Substitutions in a minibinder against a Trichococcus Cof hydrolase

The starting design is a helical, 68-residue minibinder that sits against helices and loops of a Trichococcus Cof subfamily protein, from the haloacid dehalogenase superfamily.

Target: MNGMIKLIALDLDGTLLDSDHGISEANKQMIRTYKKRGCRFVLCTGRPFIGITAIIETLGLEGQGYAISFNGSVIHDLASNEIVHNRPLPFQDLLEIDRLSQKIGVDYHIQSTAGIFTTKHDINVHTAFDSWLNKSRINVRKLEDLHSTSINKVLFVSEPAKLEQKIAEVPDYFRRKYNLMKSLDCFFEFLDKRANKGTALNVVANRLGILPEEVMAIGDNDNDVSMLAYAGVSVAMGNGSEKAKATADFVTKSNDEDGVAYALEKWAN

Starting design: MNVDYELAAEQLRAYRDDREALVRALGSFSRSYRLGFFQDVLEAARERGDDEIIAVAEESLALVRAGL

Computed backbone of the complex, before any changes:
């Protein structure tokens, strides 16, 4: 038995969740096995916390430990269900991004710990779908009224071809200032530069008194690279990006082939 | 159901004359999520007797199942 691994960080979409967005019985069983051995699990996702509470319950993770949401912008303590870490964009950054969106002609919405926010009543269908997907209510507000709102992500939203054109108009200065990523072909996201999965995982490990070499991380995509680089044992999914695979110590099977269960059995020992 | 029905219905009505455009607009999302979305809307529309949204949701489901 490998008594070295004490904390296992799992990405969700493309990792623990299969292509039908379910969790296989093999993955659930292996997680139960390592929980019984005393390993802690932390879900580490781009989704808002409300969008993963059912998954937390399914895995029996409620009541203790932590969850990392919004790509590391937010950490919840699962004992209290309170936020213990929050790295939102400052309001001035929202004003800057709003000015850019107007200048280049692209819609946006905000993902917040308090839900989805938009400044327009004519809501983009992609924003409406995001609300459904993440179980997050949409709030229409004037821009100036958002000064006290936790701005965890700003998402430019459009049809893919139009979005690609608009992304090309984003000044290089934004790449240096913000954490920028495409989560889907219709979403281009702005996060605070300090918000990433690796730094959030470090916060969780420190709170648990767990060293990086005692952490295993499993992920599939470019937003997982920071946590894969942080963890003492890192695993990329078989369906993963080239960058995730190049960073990780190992590559497992795909998310449709019980890749998490395979990785746990093979490398968490 | 985790859909704000009135908001979803408003968006679907905007596409009432071109259901293929609606399905393509959501093409960035997985087939499974699109099926789930339209099925949730269909169920809510049936509960309300909203015949227009029933028709839109049913046609959209058929298009997604057909591979659009």
């Amino acid at each position: 038995m490998n008594g070295m691994i004490k904390l296992i960080a799992l990405d969700l979409d493309g990792t623990l969740l299969d292509s039908d967005h379910g969790i296989s019985e093999a993955n659930k069983q292996m997680i139960r096995t390592y929980k019984k051995r005393g390993c802690r699990f932390v879900l580490c996702t781009g989704r808002p916390f409300i969008g993963i509470t059912a998954i937390i319950e399914t895995l029996g993770l409620e009541g203790q430990g932590y969850a990392i949401s919004f790509n590391g912008s937010v950490i919840h303590d699962l004992a209290s269900n309170e936020i213990v870490h929050n790295r939102p964009l400052p309001f001035q950054d929202l004003l800057e991004i709003d000015r850019l969106s107007q200048k280049i002609g692209v819609d946006y919405h905000i993902q917040s710990t308090a839900g989805i926010f938009t400044t327009k009543h004519d809501i983009n269908v992609h924003t409406a779908f995001d609300s459904w997907l993440n179980k997050s209510r949409i709030n229409v507000r004037k821009l100036e009224d958002l000064h006290s709102t936790s701005i965890n992500k700003v998402l430019f939203v459009s049809e893919p071809a139009k979005l690609e054109q608009k992304i090309a108009e984003v000044p290089d200065y934004f790449r240096r200032k913000y954490n920028l990523m495409k989560s889907l072909d219709c979403f281009f996201e702005f996060l605070d530069k300090r918000a990433n999965k690796g730094t959030a995982l470090n916060v969780v490990a420190n709170r648990l008194g767990i060293l990086p070499e005692e952490v295993m991380a499993i992920g599939d995509n470019d937003n997982d690279v920071s946590m894969l680089a942080y963890a003492g044992v890192s695993v990329a999914m078989g369906n993963g990006s080239e960058k995730a695979k190049a960073t990780a110590d190992f590559v497992t099977k795909s998310n449709d082939e019980d890749g998490v269960a395979y990785a746990l059995e093979k490398w968490a020992n | 159901m985790n859909v704000d029905y009135e908001l979803a219905a408003e968006q679907l009505r905007a596409y009432r004359d071109d259901r293929e455009a609606l399905v393509r607009a959501l093409g960035s999302f997985s087939r499974s999520y699109r099926l789930g979305f339209f099925q949730d809307v269909l169920e809510a529309a049936r509960e309300r007797g909203d015949d227009e949204i029933i028709a839109v949701a049913e046609e959209s489901l058929a298009l997604v199942r057909a591979g659009l």

The binder's Leu26, Phe29, Tyr33 and Phe37 gather around the target helix bearing Phe129 and Trp132. Binder helix 1 lies by target Ile123, while binder Ser30 and Ser32 meet the target's Asp20–His21 loop.

None of these binders was made or assayed; structures and outcomes alike are computed. Each trial makes one substitution in the template, the best design so far.

Problem 1. Binder Leu7, in helix 1, rests on target Ile123 and Ile138. How does L7P fare?

Solution. It far outperforms the start in silico and becomes the template. Pro7 keeps both contacts, and binder Gln11 adds a hydrogen bond to the target's Val125 backbone, though binder Asn2 leaves target Lys135. Proline's compact, rigid ring may steady the start of the helix while fitting this nonpolar patch.

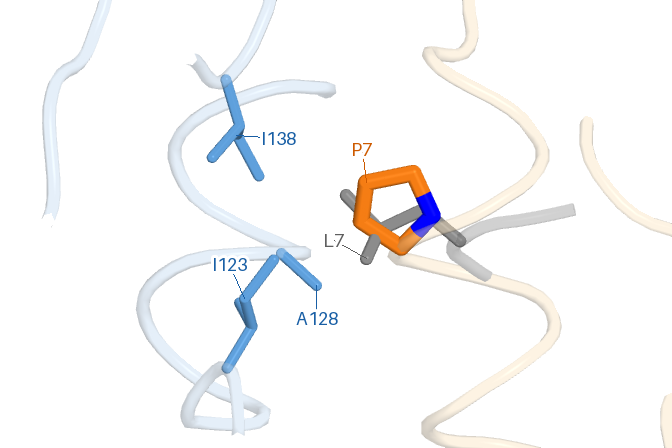
L7P is shown with the old side chain gray, the new one orange, and target Ile123, Ala128 and Ile138 blue. Each close-up shows one of several predicted models, with close polar atoms joined by dashes; some don't hold up in repeat predictions, and the text doesn't count them.

Problem 2. Binder Gly36, in helix 3, only grazes target Trp132. What does G36I do?

Solution. The variant underperforms badly in silico. Ile36 finds no steady partner, and target Trp132 trades binder Tyr33 and Asp40 for Ala8 and Val41. Added bulk probably disturbs how the helix seats against the tryptophan.

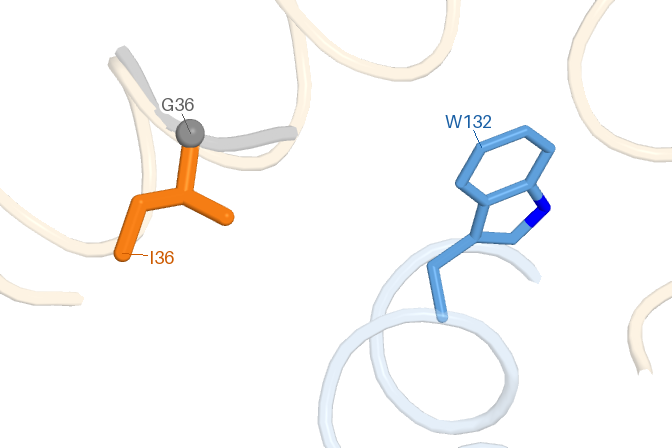
G36I is shown beside target Trp132.

Problem 3. G36Y puts an aromatic ring at the same spot by target Trp132. What follows?

Solution. This too falls far below the template in silico. Tyr36 merely brushes target Trp132 and Lys135, and binder Tyr33 and Asp40 again lose the tryptophan. Glycine's lack of a side chain seems useful here.

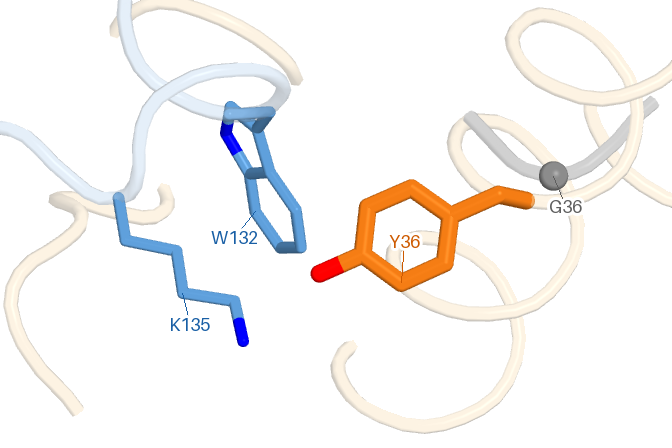
G36Y appears with target Trp132 and Lys135.

Problem 4. The backbone of binder Ala25, in helix 2, hydrogen-bonds to target His126. How does A25S compare?

Solution. It underperforms in silico. The hydrogen bond survives, but binder Arg34 loses target Phe129. Serine favors helices less than alanine does, which may account for the cost.

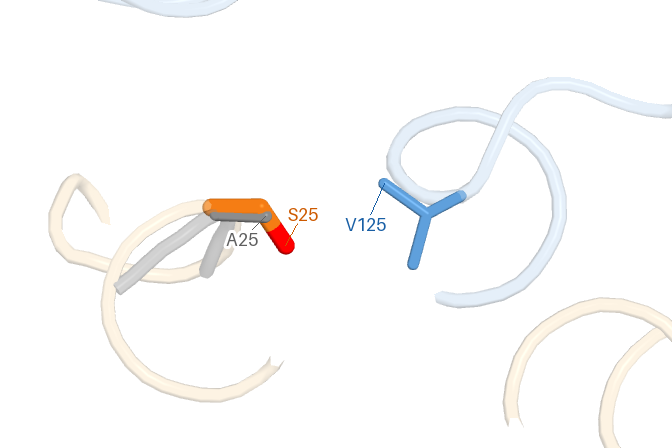
A25S is drawn near target Val125.

Problem 5. Binder Ile53, in helix 4, has no steady contact with the target. What comes of I53V?

Solution. Outperforming by a wide margin in silico, this variant becomes the template. Val53 also stays off the interface, and the only added contact joins binder Val3 to target Ser136. The contacts do not explain so large a gain.

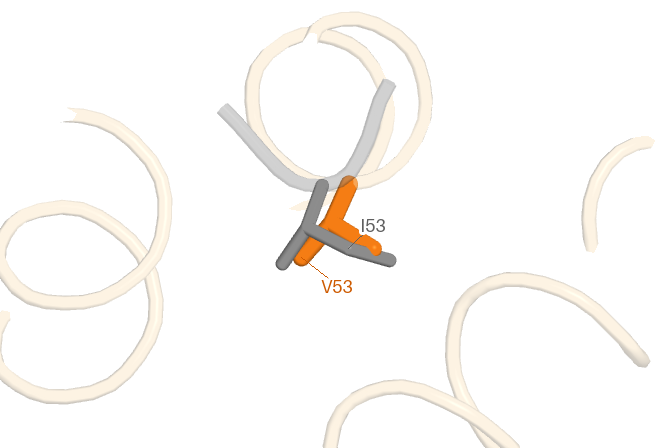
I53V is shown with no target residue close enough to draw.

Problem 6. Binder Arg34, in helix 3, lies against target Phe129. What is the effect of R34I?

Solution. In silico it underperforms severely. Ile34 scarcely reaches the ring, and binder Val3 loses target Ser131 and Ser136, despite new contacts elsewhere. Arginine's long, flexible stem probably covers surface that a shorter, branched side chain cannot.

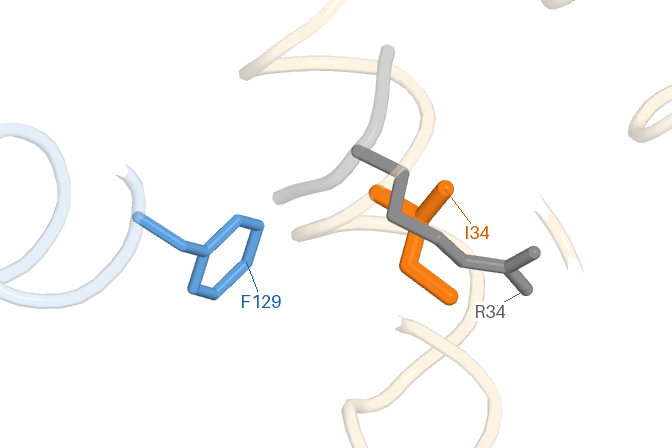
R34I appears beside target Phe129.

Problem 7. Binder Arg24, in helix 2, has no lasting target partner. What happens when R24E reverses its charge?

Solution. The variant underperforms in silico. No contact changes to explain this, although a less favorable charge balance is possible.

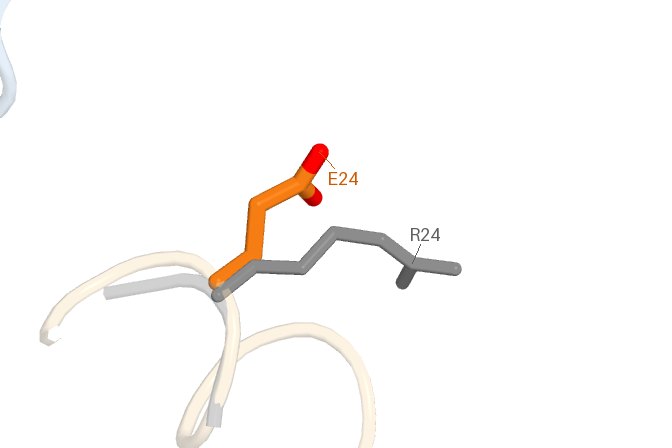
R24E is pictured with no target residue in drawing range.

Problem 8. Binder Gln11, in helix 1, hydrogen-bonds to the target backbone at Ile123 and Val125 and touches Asn124. How does Q11L do?

Solution. The template outperforms it in silico. Leu11 touches only target Val125, and binder Pro7 loses target Ile123. Leucine cannot form the amide's hydrogen bonds, which likely hold helix 1 in place.

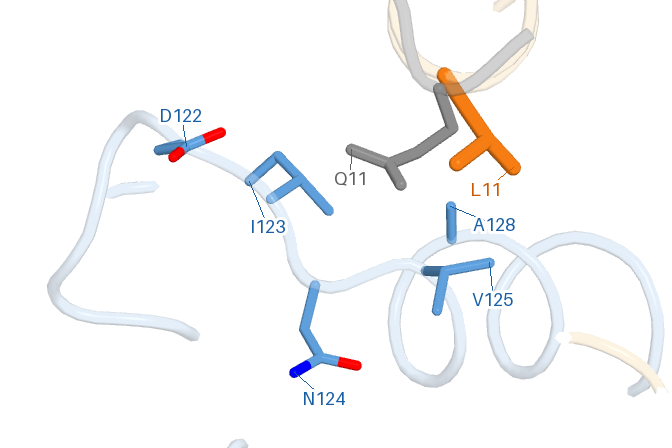
Q11L is shown with target Asp122, Ile123, Asn124, Val125 and Ala128.

Problem 9. G36E places an acid where the binder's glycine skims target Trp132. What is the result?

Solution. It underperforms in silico, though less steeply than isoleucine or tyrosine. Glu36 makes no stable contact, and binder Val3 leaves target Ser131 and Ser136. Again, the site appears to accommodate a side chain poorly.

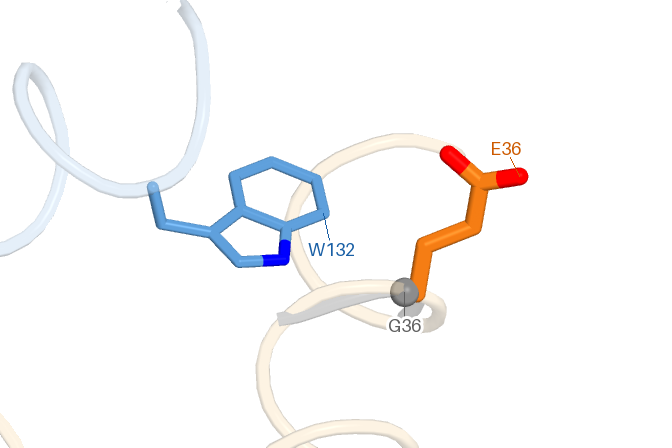
G36E is drawn next to target Trp132.

Problem 10. Binder Arg19, in helix 2, makes no consistent target contact. Where does R19P rank?

Solution. It outperforms the template in silico and replaces it. Pro19 has no target partner either, but binder Ser32 gains a hydrogen bond to the target's Asp20 backbone. Proline may act indirectly by stiffening the beginning of helix 2.

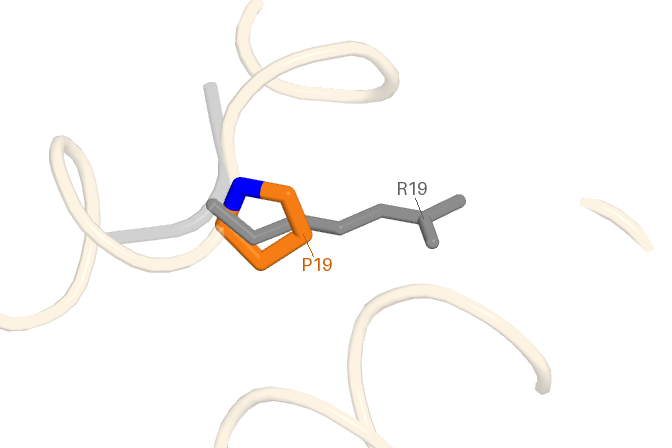
R19P appears with no target residue near enough to include.

Problem 11. Binder Pro7 sits on target Ile123 and Ile138. What does P7Y bring?

Solution. Tyrosine underperforms proline in silico. It touches both isoleucines, and binder Asp4 gains a hydrogen bond to the target's Ile138 backbone, but binder Val3 loses target Ser131, Lys135 and Ser136. Like leucine, tyrosine may position the binder's N-terminus less well than proline does.

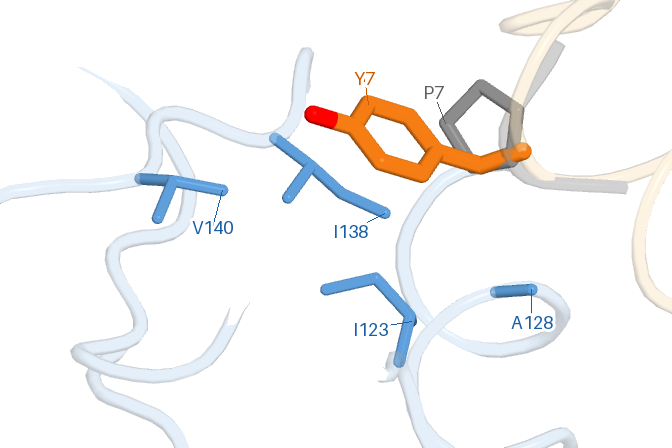
P7Y is shown among target Ile123, Ala128, Ile138 and Val140.

Problem 12. Ser28, in a binder loop, hydrogen-bonds to target Asp185 and touches Cys186. How does S28N fare?

Solution. The variant underperforms heavily in silico. Asn28 meets target Asp185 without the hydrogen bond, and binder Tyr33 and Arg34 both lose target Phe129. The larger amide probably shifts a loop that serine's short hydroxyl fits neatly.

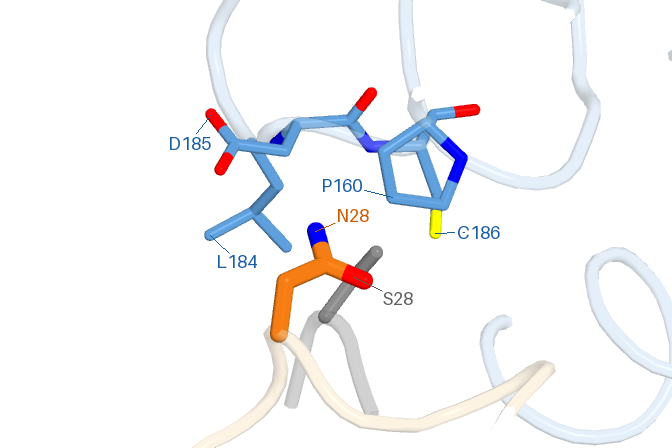
S28N appears with target Pro160, Leu184, Asp185 and Cys186.

Problem 13. Binder Leu22, in helix 2, makes only glancing contact with target Val125. What follows from L22W?

Solution. In silico, the template far outperforms this variant. Trp22 does settle against target Val125, but binder Ser28 and Ser32 lose their hydrogen bonds to target Asp185 and Asp20. The bulky ring may gain its contact by displacing the binder.

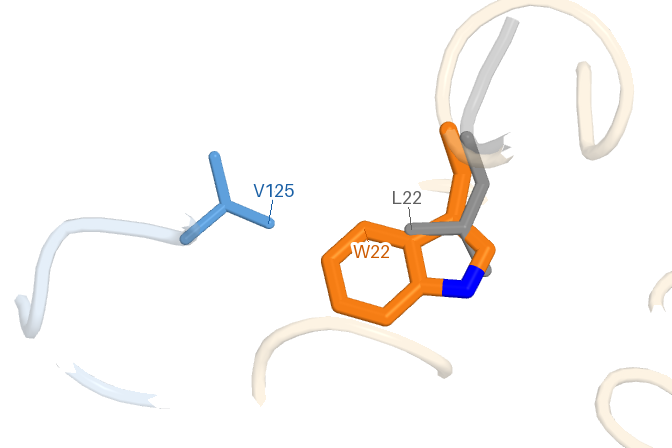
L22W is drawn beside target Val125.

Problem 14. Binder Tyr33, in helix 3, hydrogen-bonds to target His21 and Arg47 and leans on target Phe129, Trp132 and Leu133. What does Y33D do?

Solution. It performs about level in silico, and the template stays. Asp33 still touches target Phe129 and Leu133, but both hydrogen bonds disappear, as do those of binder Ser30 and Ser32. The contacts do not explain why these losses are tolerated.

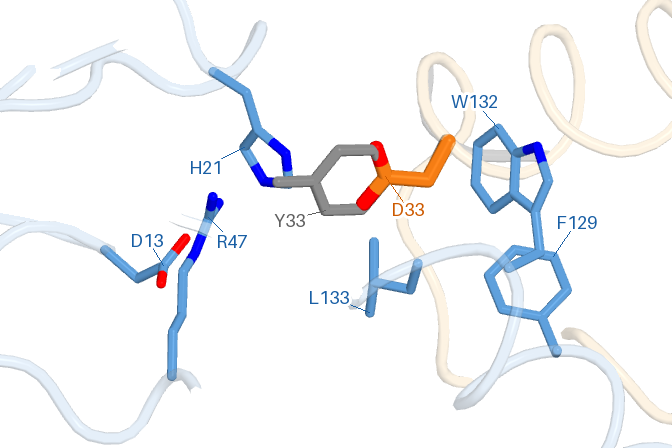
Y33D is shown with target Asp13, His21, Arg47, Phe129, Trp132 and Leu133.

Problem 15. Binder Phe37, in helix 3, nestles against target Phe129 and Trp132. How does F37D compare?

Solution. It underperforms drastically in silico, and the binder can no longer be placed reliably. A carboxylate likely suits this aromatic surface poorly, since it offers little nonpolar area and is costly to remove from water.

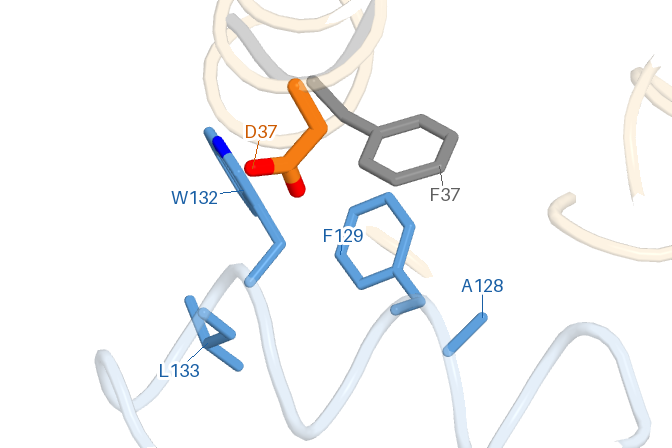
F37D is laid onto the earlier design's pose, with target Ala128, Phe129, Trp132 and Leu133.

Problem 16. Phe29, in a binder loop, contacts target Phe129, Leu133, Leu184, Cys186 and Phe187. What comes of F29L?

Solution. Leucine underperforms in silico. It reaches only target Leu184 and Asp185, and neighboring binder Ser28 loses target Cys186. Spanning this hydrophobic pocket seems to take the broader aromatic ring.

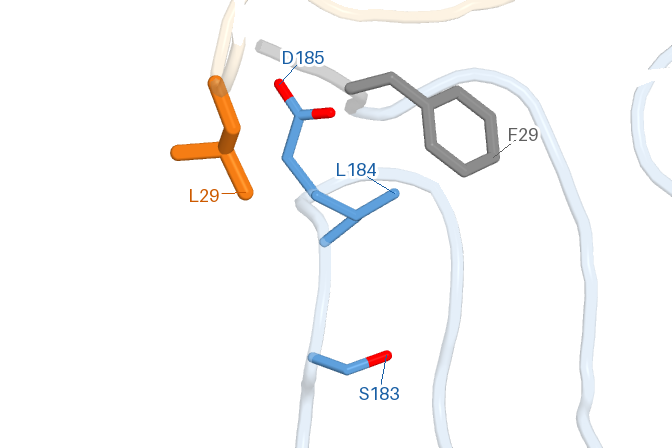
F29L is shown with the old binder laid onto the new pose, near target Ser183, Leu184 and Asp185.

The best design overall carries L7P, I53V and R19P. It far outperforms the start in silico, and its interface is predicted with confidence.

Final design: MNVDYEPAAEQLRAYRDDPEALVRALGSFSRSYRLGFFQDVLEAARERGDDEVIAVAEESLALVRAGL

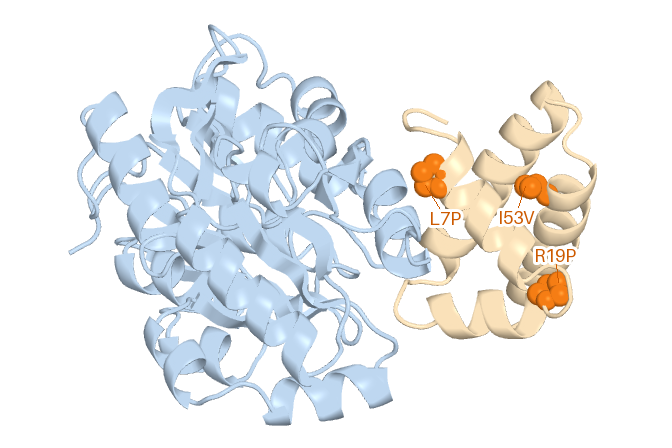
The final complex shows the target pale blue, the binder pale orange, and side chains that differ from the start as orange spheres.

Against this target, the predictions favor an aromatic core: binder Phe37 on target Phe129 and Trp132, and binder Phe29 reaching from target Phe129 to Phe187. The long side chain of binder Arg34 supports it. Around that core they favor well-fitted polar groups, with binder Gln11 bonding to the target backbone and the small Ser28 to target Asp185. Binder Tyr33, for all its contacts, tolerates aspartate.

Elsewhere in the binder, the predictions prefer Pro7 at the target's isoleucine patch, Gly36 beside its tryptophan, and Pro19 and Val53 away from the interface. They disfavor bulk at binder positions 22 and 36, serine at 25, and acids at 24, 36 and 37.